Designing a minibinder against a Xanthomonas tail assembly chaperone

The chemical problem at this site is a mixed surface. Hydrocarbon side chains and an aromatic ring lie among acids, bases and loops with exposed backbone, so a binder has to cover nonpolar groups without stranding the polar ones. Our target is a tail assembly chaperone from Xanthomonas, or possibly one domain of it.

The target sequence: MSIKRGQAPKKIAAPLKFAGVAEKFQLDVVFINRKPSEVDALIAEGKSVSEVILFLLDSWDTDYPLSVEGINELEDDHMGVCQGIIQGYYRARRVDLEKN

The starting design, a helical minibinder of 93 residues: EEEEEEEEEEEEEERADEIMAKLLMLIFELNRFIRNGDISEEEIEELLRGFEEVADEAEEFFRRNPRFKRYERLVRKFIKRARKLLREFRRRQ

Structure prediction before any mutation:
């Protein structure tokens, strides 16, 4: 089946697993599949990490609000989550050459 | 043998994703400094040291793993953007 323009997934469901010394948890998210140029534009505008993450997320399964404030609170409570969400986004978008 | 190759490829792909995330976090810290408008020379130096470490890691990674050439372009774009923001910040001061 050959690929056509417009067939890229619009949204990508992803489970994100986190582990630290004192805790382990999972954050189930739905990413919005954004173009690299769109992320670049937000960076050029001086957006914060929470503003960019909000741009990348359609939904998540936590009772923290999906907002700049909620994302900041989640990071304050679980240091490293913002980096993990970003890493998960790039993992979710990646395609790999399939072996025969 | 085939299973070993898949594990190596997955590890390398996870590394590329990690590098991208690290670069973005550094960029966001730079943007926070710009918004505050009140940063010290020590903070700028620490940020630049972080950028240099991740940039070296990214260049070495892509040199060793040419199948991630798509990521090389993205990483270079982000590094270039970050350096531009740093130059603009310094000119304001």
């Amino acid at each position: 089946m050959s690929i056509k323009r417009g067939q890229a997934p619009k949204k990508i469901a992803a489970p994100l697993k986190f582990a630290g010394v004192a805790e382990k948890f999972q954050l189930d998210v739905v990413f919005i599949n954004r173009k690299p140029s769109e992320v670049d534009a937000l960076i050029a505008e001086g957006k914060s990490v929470s503003e960019v993450i909000l741009f990348l997320l359609d939904s998540w399964d936590t009772d923290y609000p999906l907002s700049v404030e909620g994302i900041n609170e989640l990071e304050d409570d679980h240091m490293g989550v913002c980096q993990g969400i970003i890493q998960g986004y790039y993992r979710a978008r990646r395609v790999d050459l399939e072996k025969n | 043998e085939e299973e070993e190759e898949e594990e190596e490829e997955e590890e390398e792909e996870e590394r590329a994703d990690e590098i991208m995330a690290k670069l973005l976090m550094l960029i966001f810290e730079l943007n926070r400094f710009i918004r505050n408008g009140d940063i010290s020379e020590e903070e700028i130096e620490e940020l630049l040291r972080g950028f240099e470490e991740v940039a070296d890691e990214a260049e070495e990674f892509f040199r060793r793993n040419p199948r991630f050439k798509r990521y090389e372009r993205l990483v270079r774009k982000f590094i270039k953007r970050a350096r531009k923001l740093l130059r603009e910040f310094r000119r304001r001061q």

The structures are computed, and every effect on binding is a model's judgment of the interface, not a measurement. The binder meets the target mainly through its first helix, with help from its third. Replacements are always in the binder, and each design is built on and compared with the best so far, the incumbent.

1. We begin with D17Y and Y71E, which together are predicted to bind better. Binder D17 had a salt bridge to target R94; the tyrosine lies against that arginine and keeps contact with target Y90 and R91. Binder E71 supplies a new bridge to R94, where Y71 only grazed the surface. Elsewhere, binder E14 engages target Q87 and R91, while binder E13 and R35 lose salt bridges. We cannot divide the credit, and both replacements are carried forward.

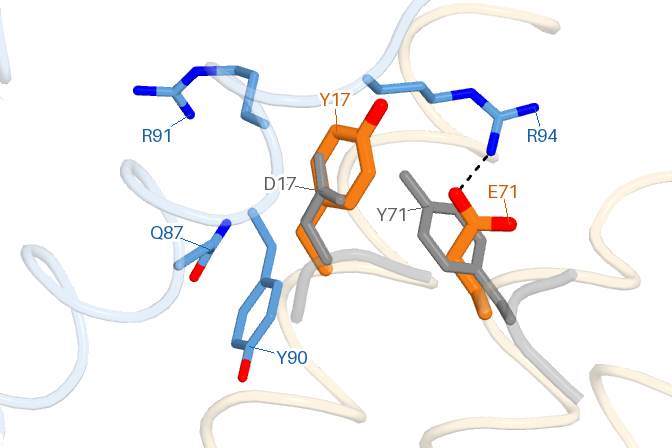
D17Y and Y71E beside target Q87, Y90, R91 and R94, with old side chains gray, new ones orange and target residues blue. Dashes in these pictures mark polar contacts in a single prediction; the discussion ignores those that don't recur across predictions.

2. With E14Q, R35T and R67L, predicted binding is weaker. Binder Q14 loses the glutamate's salt bridge to target R91 and its hydrogen bond to target Q87. Binder T35 cannot reach the backbone of target G46 as the arginine did. L67 removes a positive charge near target R94, but the lost polar contacts plausibly outweigh that relief. The incumbent stays.

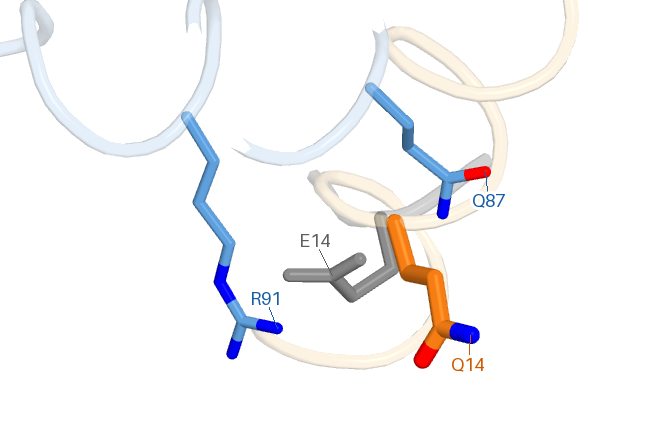
E14Q beside target Q87 and R91.

3. F78W with R81L is favored by the calculation. Binder F78 only brushed target Y90, whereas the tryptophan rests on target I43 and Y90 and hydrogen-bonds to target D40. Binder L81 gives up the arginine's salt bridge to D40 but still covers I43. A more hydrophobic cover for that isoleucine may be the benefit. This becomes the incumbent.

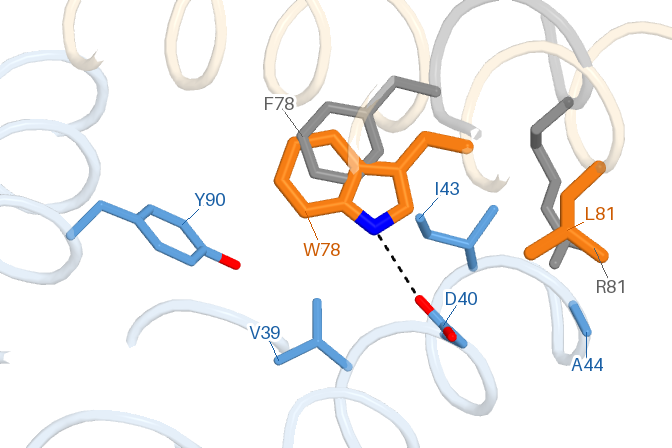
R81L and F78W beside target V39, D40, I43, A44 and Y90.

4. The combination of K22A, N31F and L81Y is predicted to bind worse. Binder position 22 hardly meets target Q83 with either side chain. F31 reaches target I43 but cannot make the asparagine's hydrogen bond to the backbone of target K47, and Y81 trades target D40 for A44. Binder F28 also loses target S48 and V49, so the added rings may disturb its seating. We keep none of these.

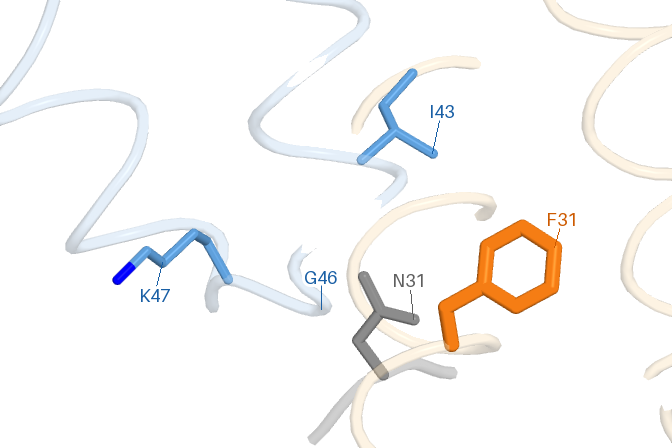
N31F beside target I43, G46 and K47.

5. For E71R and L85F, the prediction is deleterious. Binder position 71 goes from a salt bridge with target R94 to a like charge beside it, and repulsion is a reasonable inference. Binder F85 touches target G46 instead of I43, which the leucine covered, and binder E9 loses its bridge to target K99. The incumbent stands.

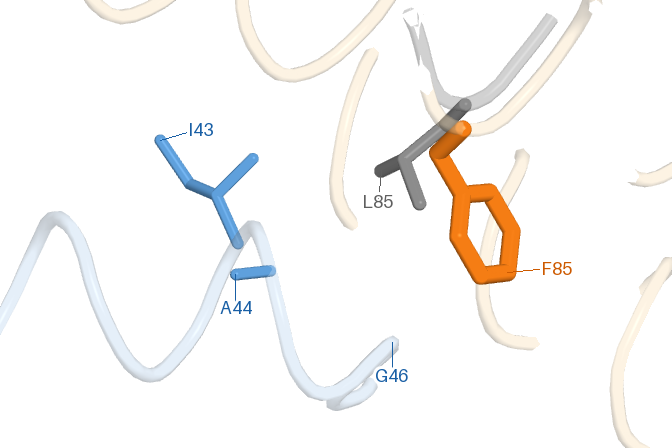
L85F beside target I43, A44 and G46.

6. L24V and M25V together are predicted to be neutral. Binder position 24 shifts from target Y90 to I86. The methionine at 25 spanned target V49, C82, Q83 and I86, and the valine retains only Q83. Binder N31 and R35 also lose hydrogen bonds to the target backbone. The contacts do not explain why so much loss costs so little. With no gain, the incumbent remains.

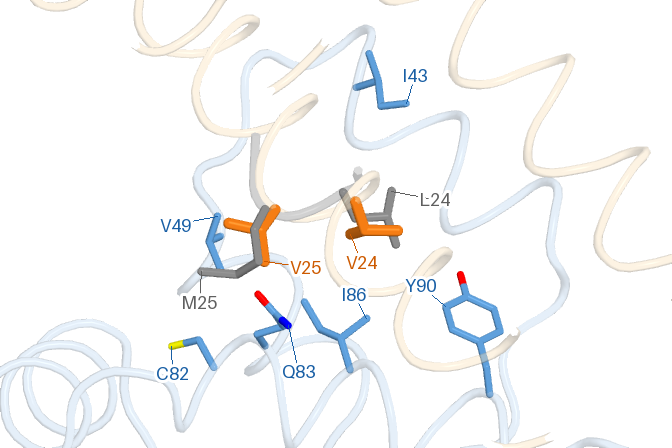
M25V and L24V beside target I43, V49, C82, Q83, I86 and Y90.

7. The calculation disfavors E6K, L24I and R35Y as a set. Binder position 6 loses only a faint contact with target K99, and I24 keeps target Y90 while adding I86. Binder Y35 rests against target G46 without the arginine's backbone hydrogen bond or its salt bridge to target E51, and binder N31 loses its backbone bond too. Weaker polar attachment to this loop is a possible cause. The set is dropped.

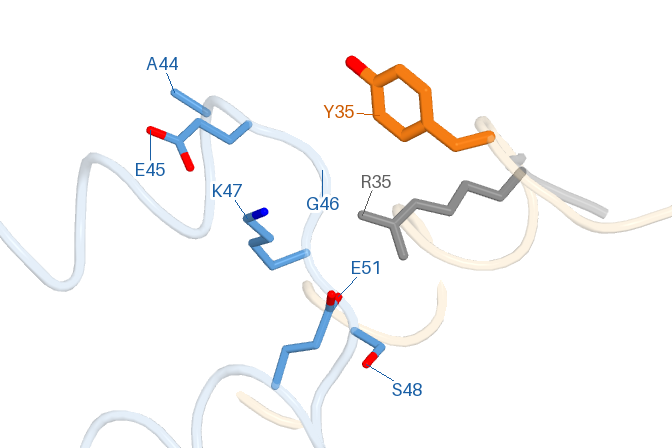
R35Y beside target A44, E45, G46, K47, S48 and E51.

8. M20I with W78F gives stronger predicted binding. Binder I20 contacts target Y90 just as the methionine did. Position 78 returns to phenylalanine, keeping target I43 but giving up D40 and Y90. Meanwhile, binder L74 comes onto Y90 and binder F28 regains target I86, so the helices may settle more comfortably. The tryptophan's hydrogen bond is apparently dispensable. Both replacements enter the incumbent.

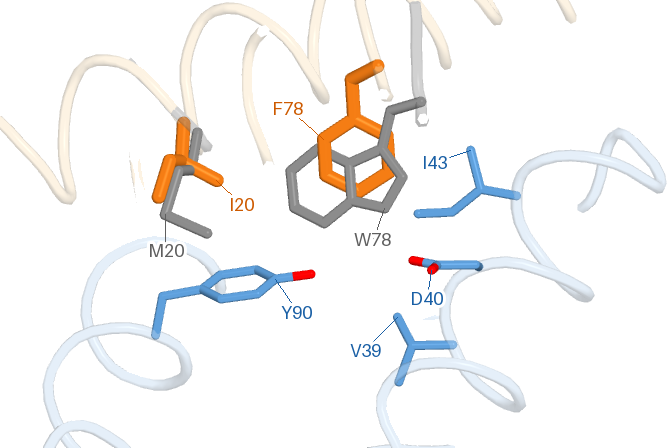
W78F and M20I beside target V39, D40, I43 and Y90.

9. M25S with N31R is predicted to bind worse. Binder R31 does what the asparagine does in the incumbent, touching target G46 and hydrogen-bonding to the backbone of target I43. Binder S25 leaves target V49 and C82 and scarcely meets Q83. Valine gave up those neighbors in a neutral design, so serine's polarity may matter more than its length, although the arginine could share the blame. Neither is kept.

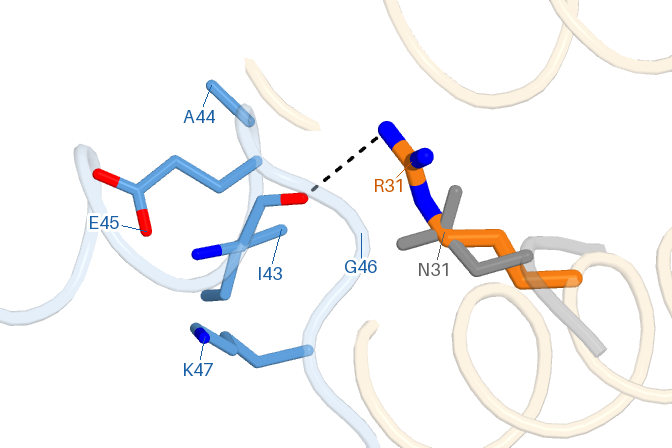
N31R beside target I43, A44, E45, G46 and K47.

10. With L24F and E71W, predicted binding is much weaker. Binder F24 adds target V39 and I86 to the leucine's I43 and Y90, but binder F28 loses I86, which suggests crowding. Binder W71 lies on target Y90 and abandons the salt bridge to R94. Crowding and the lost charge pair could both contribute, and the incumbent is unchanged.

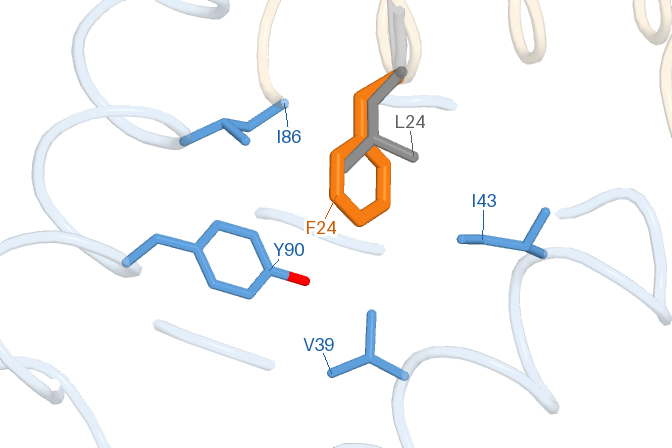
L24F beside target V39, I43, I86 and Y90.

11. Y17E and E18K leave predicted binding about the same. Binder E17 keeps only target R91 of the tyrosine's partners, while K18 touches target Q87 as the glutamate did. Binder E14 loses its hold on target Q87 and R91, and a new salt bridge from binder R70 to target D96 may compensate. So the ring at 17 is not indispensable, but we stay with the incumbent.

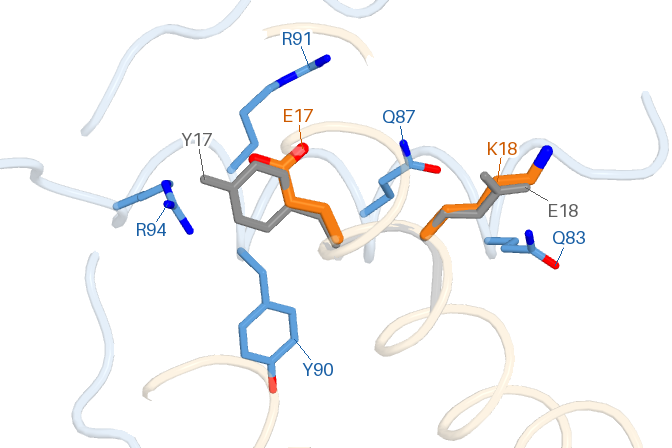
Y17E and E18K beside target Q83, Q87, Y90, R91 and R94.

12. E18V with F28M is predicted to be strongly deleterious. Binder position 18 retains its contact with target Q87. The phenylalanine at 28 spread across target I43, S48, V49, V52 and I86, while the methionine reaches only the valines. A flexible chain probably fills this hydrophobic hollow less well than a broad ring. The pair is discarded.

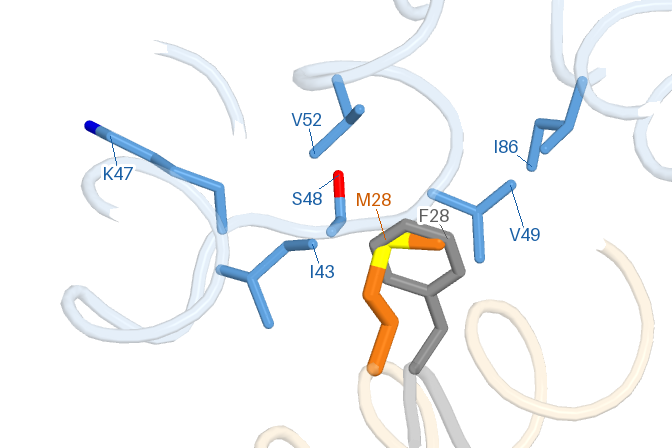
F28M beside target I43, K47, S48, V49, V52 and I86.

13. The design with E14D and M25K is predicted to bind far worse. Binder D14 keeps the salt bridge to target R91, though it no longer lies against that residue, and its hydrogen bond with target Q87 now involves backbone. Binder K25 leaves target V49 and C82, and binder A21 and L24 lose target I86 and I43, respectively. A charge beside this nonpolar patch is the likelier problem. The incumbent holds.

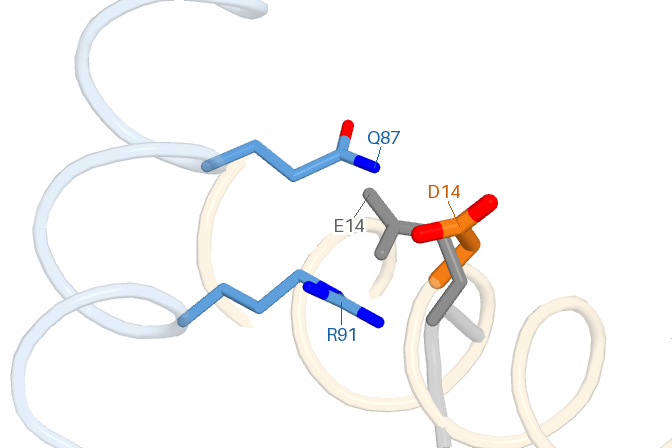
E14D beside target Q87 and R91.

14. E13F, K69A and R70P together are predicted to be beneficial. Binder E13 sat near target D96 and binder R70 near target R94, each facing a like charge. The new phenylalanine and proline hardly touch those residues, and position 69 has no steady contact either way. R70's hydrogen bond to the backbone of target V95 goes, while binder R67 gains a backbone hydrogen bond with R94 and binder K77 meets target D40. Relief of repulsion is a plausible explanation, and all three are carried forward.

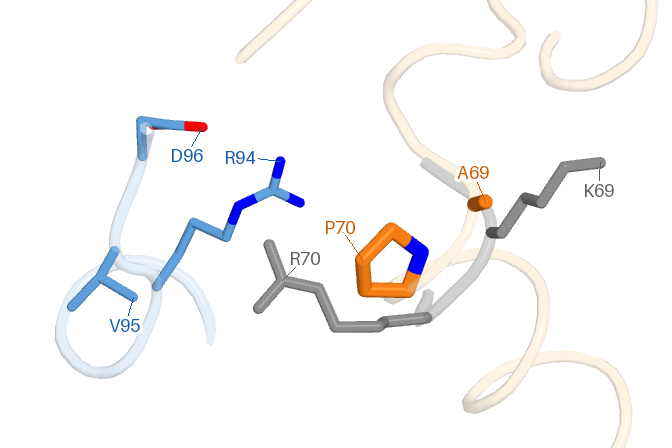
R70P and K69A beside target R94, V95 and D96.

15. The calculation is indifferent to Y17F with E71D. Binder F17 keeps the tyrosine's contacts with target Y90, R91 and R94, so the hydroxyl seems unnecessary. Binder D71 preserves the salt bridge to R94 with a shorter side chain, though binder R67 loses its hydrogen bond there. The incumbent is retained.

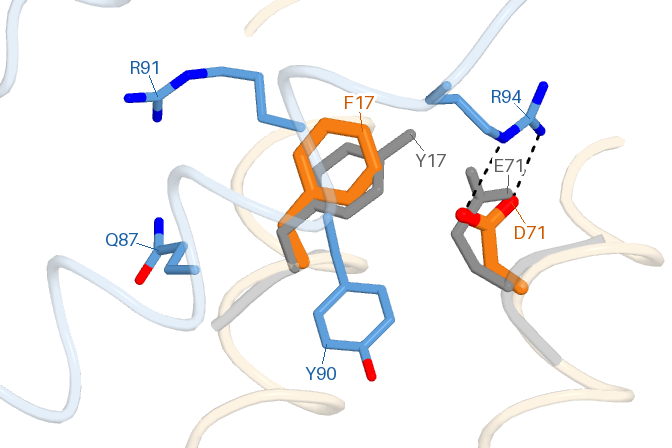
Y17F and E71D beside target Q87, Y90, R91 and R94.

16. Predicted binding is weaker for E18I with F28M. Binder I18 still meets target Q87, while M28 again holds only target V49 and V52, losing I43, S48 and I86. Binder E14 also loses its hydrogen bond to Q87. The recurring deficit points toward the missing ring, though both designs with M28 also put a branched side chain at 18. Neither replacement is kept.

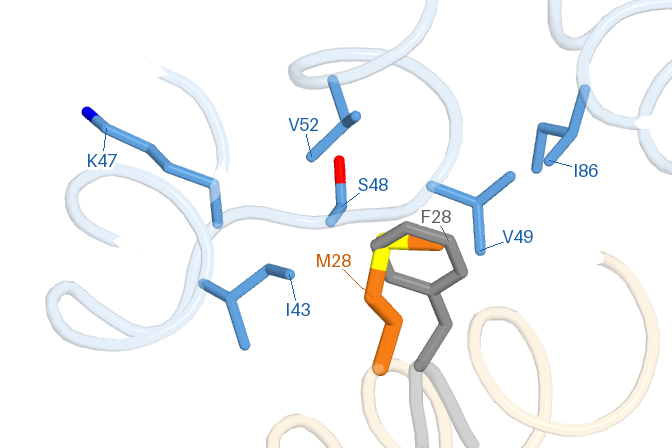
F28M beside target I43, K47, S48, V49, V52 and I86.

The best design overall is design 14, which carries E13F, D17Y, M20I, K69A, R70P, Y71E and R81L. It is predicted to bind far better than the start, and its modelled interface is a confident one.

Its sequence: EEEEEEEEEEEEFERAYEIIAKLLMLIFELNRFIRNGDISEEEIEELLRGFEEVADEAEEFFRRNPRFAPEERLVRKFIKLARKLLREFRRRQ

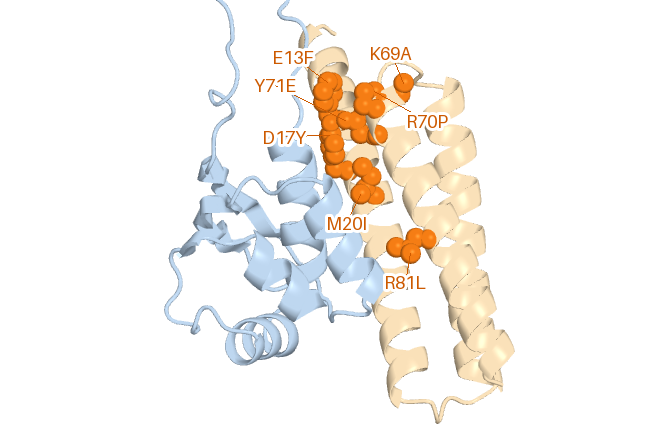
The whole final complex, with the target pale blue, the binder pale orange and side chains that differ from the start as orange spheres.

So what does this target want? Since replacements always come in groups, each preference is an inference. At the hydrophobic center, the predictions favor phenylalanine at binder 28, spanning target I43, V49, V52 and I86. Beside it, they favor nonpolar side chains of moderate size, L24 and M25, with a pair of valines tolerated. Binder I20 and L74 cover target Y90, while F78 and L81 cover target I43.

At the basic end, the predictions favor an acid at binder 71 for target R94, either glutamate or aspartate, and glutamate at 14 for target Q87 and R91. An aromatic ring suits binder 17, though it is not required, and uncharged residues at 13 and 70 avoid like-charge neighbors. At the other end, binder N31 and R35 offer hydrogen bonds to the target backbone at I43 and G46.

The calculation disfavors designs with methionine at binder 28, serine or lysine at 25, a large ring at 24 or 31, arginine or tryptophan at 71, or the loss of arginine at 35. What it favors is a snug nonpolar center with matched charges and hydrogen bonds around the rim.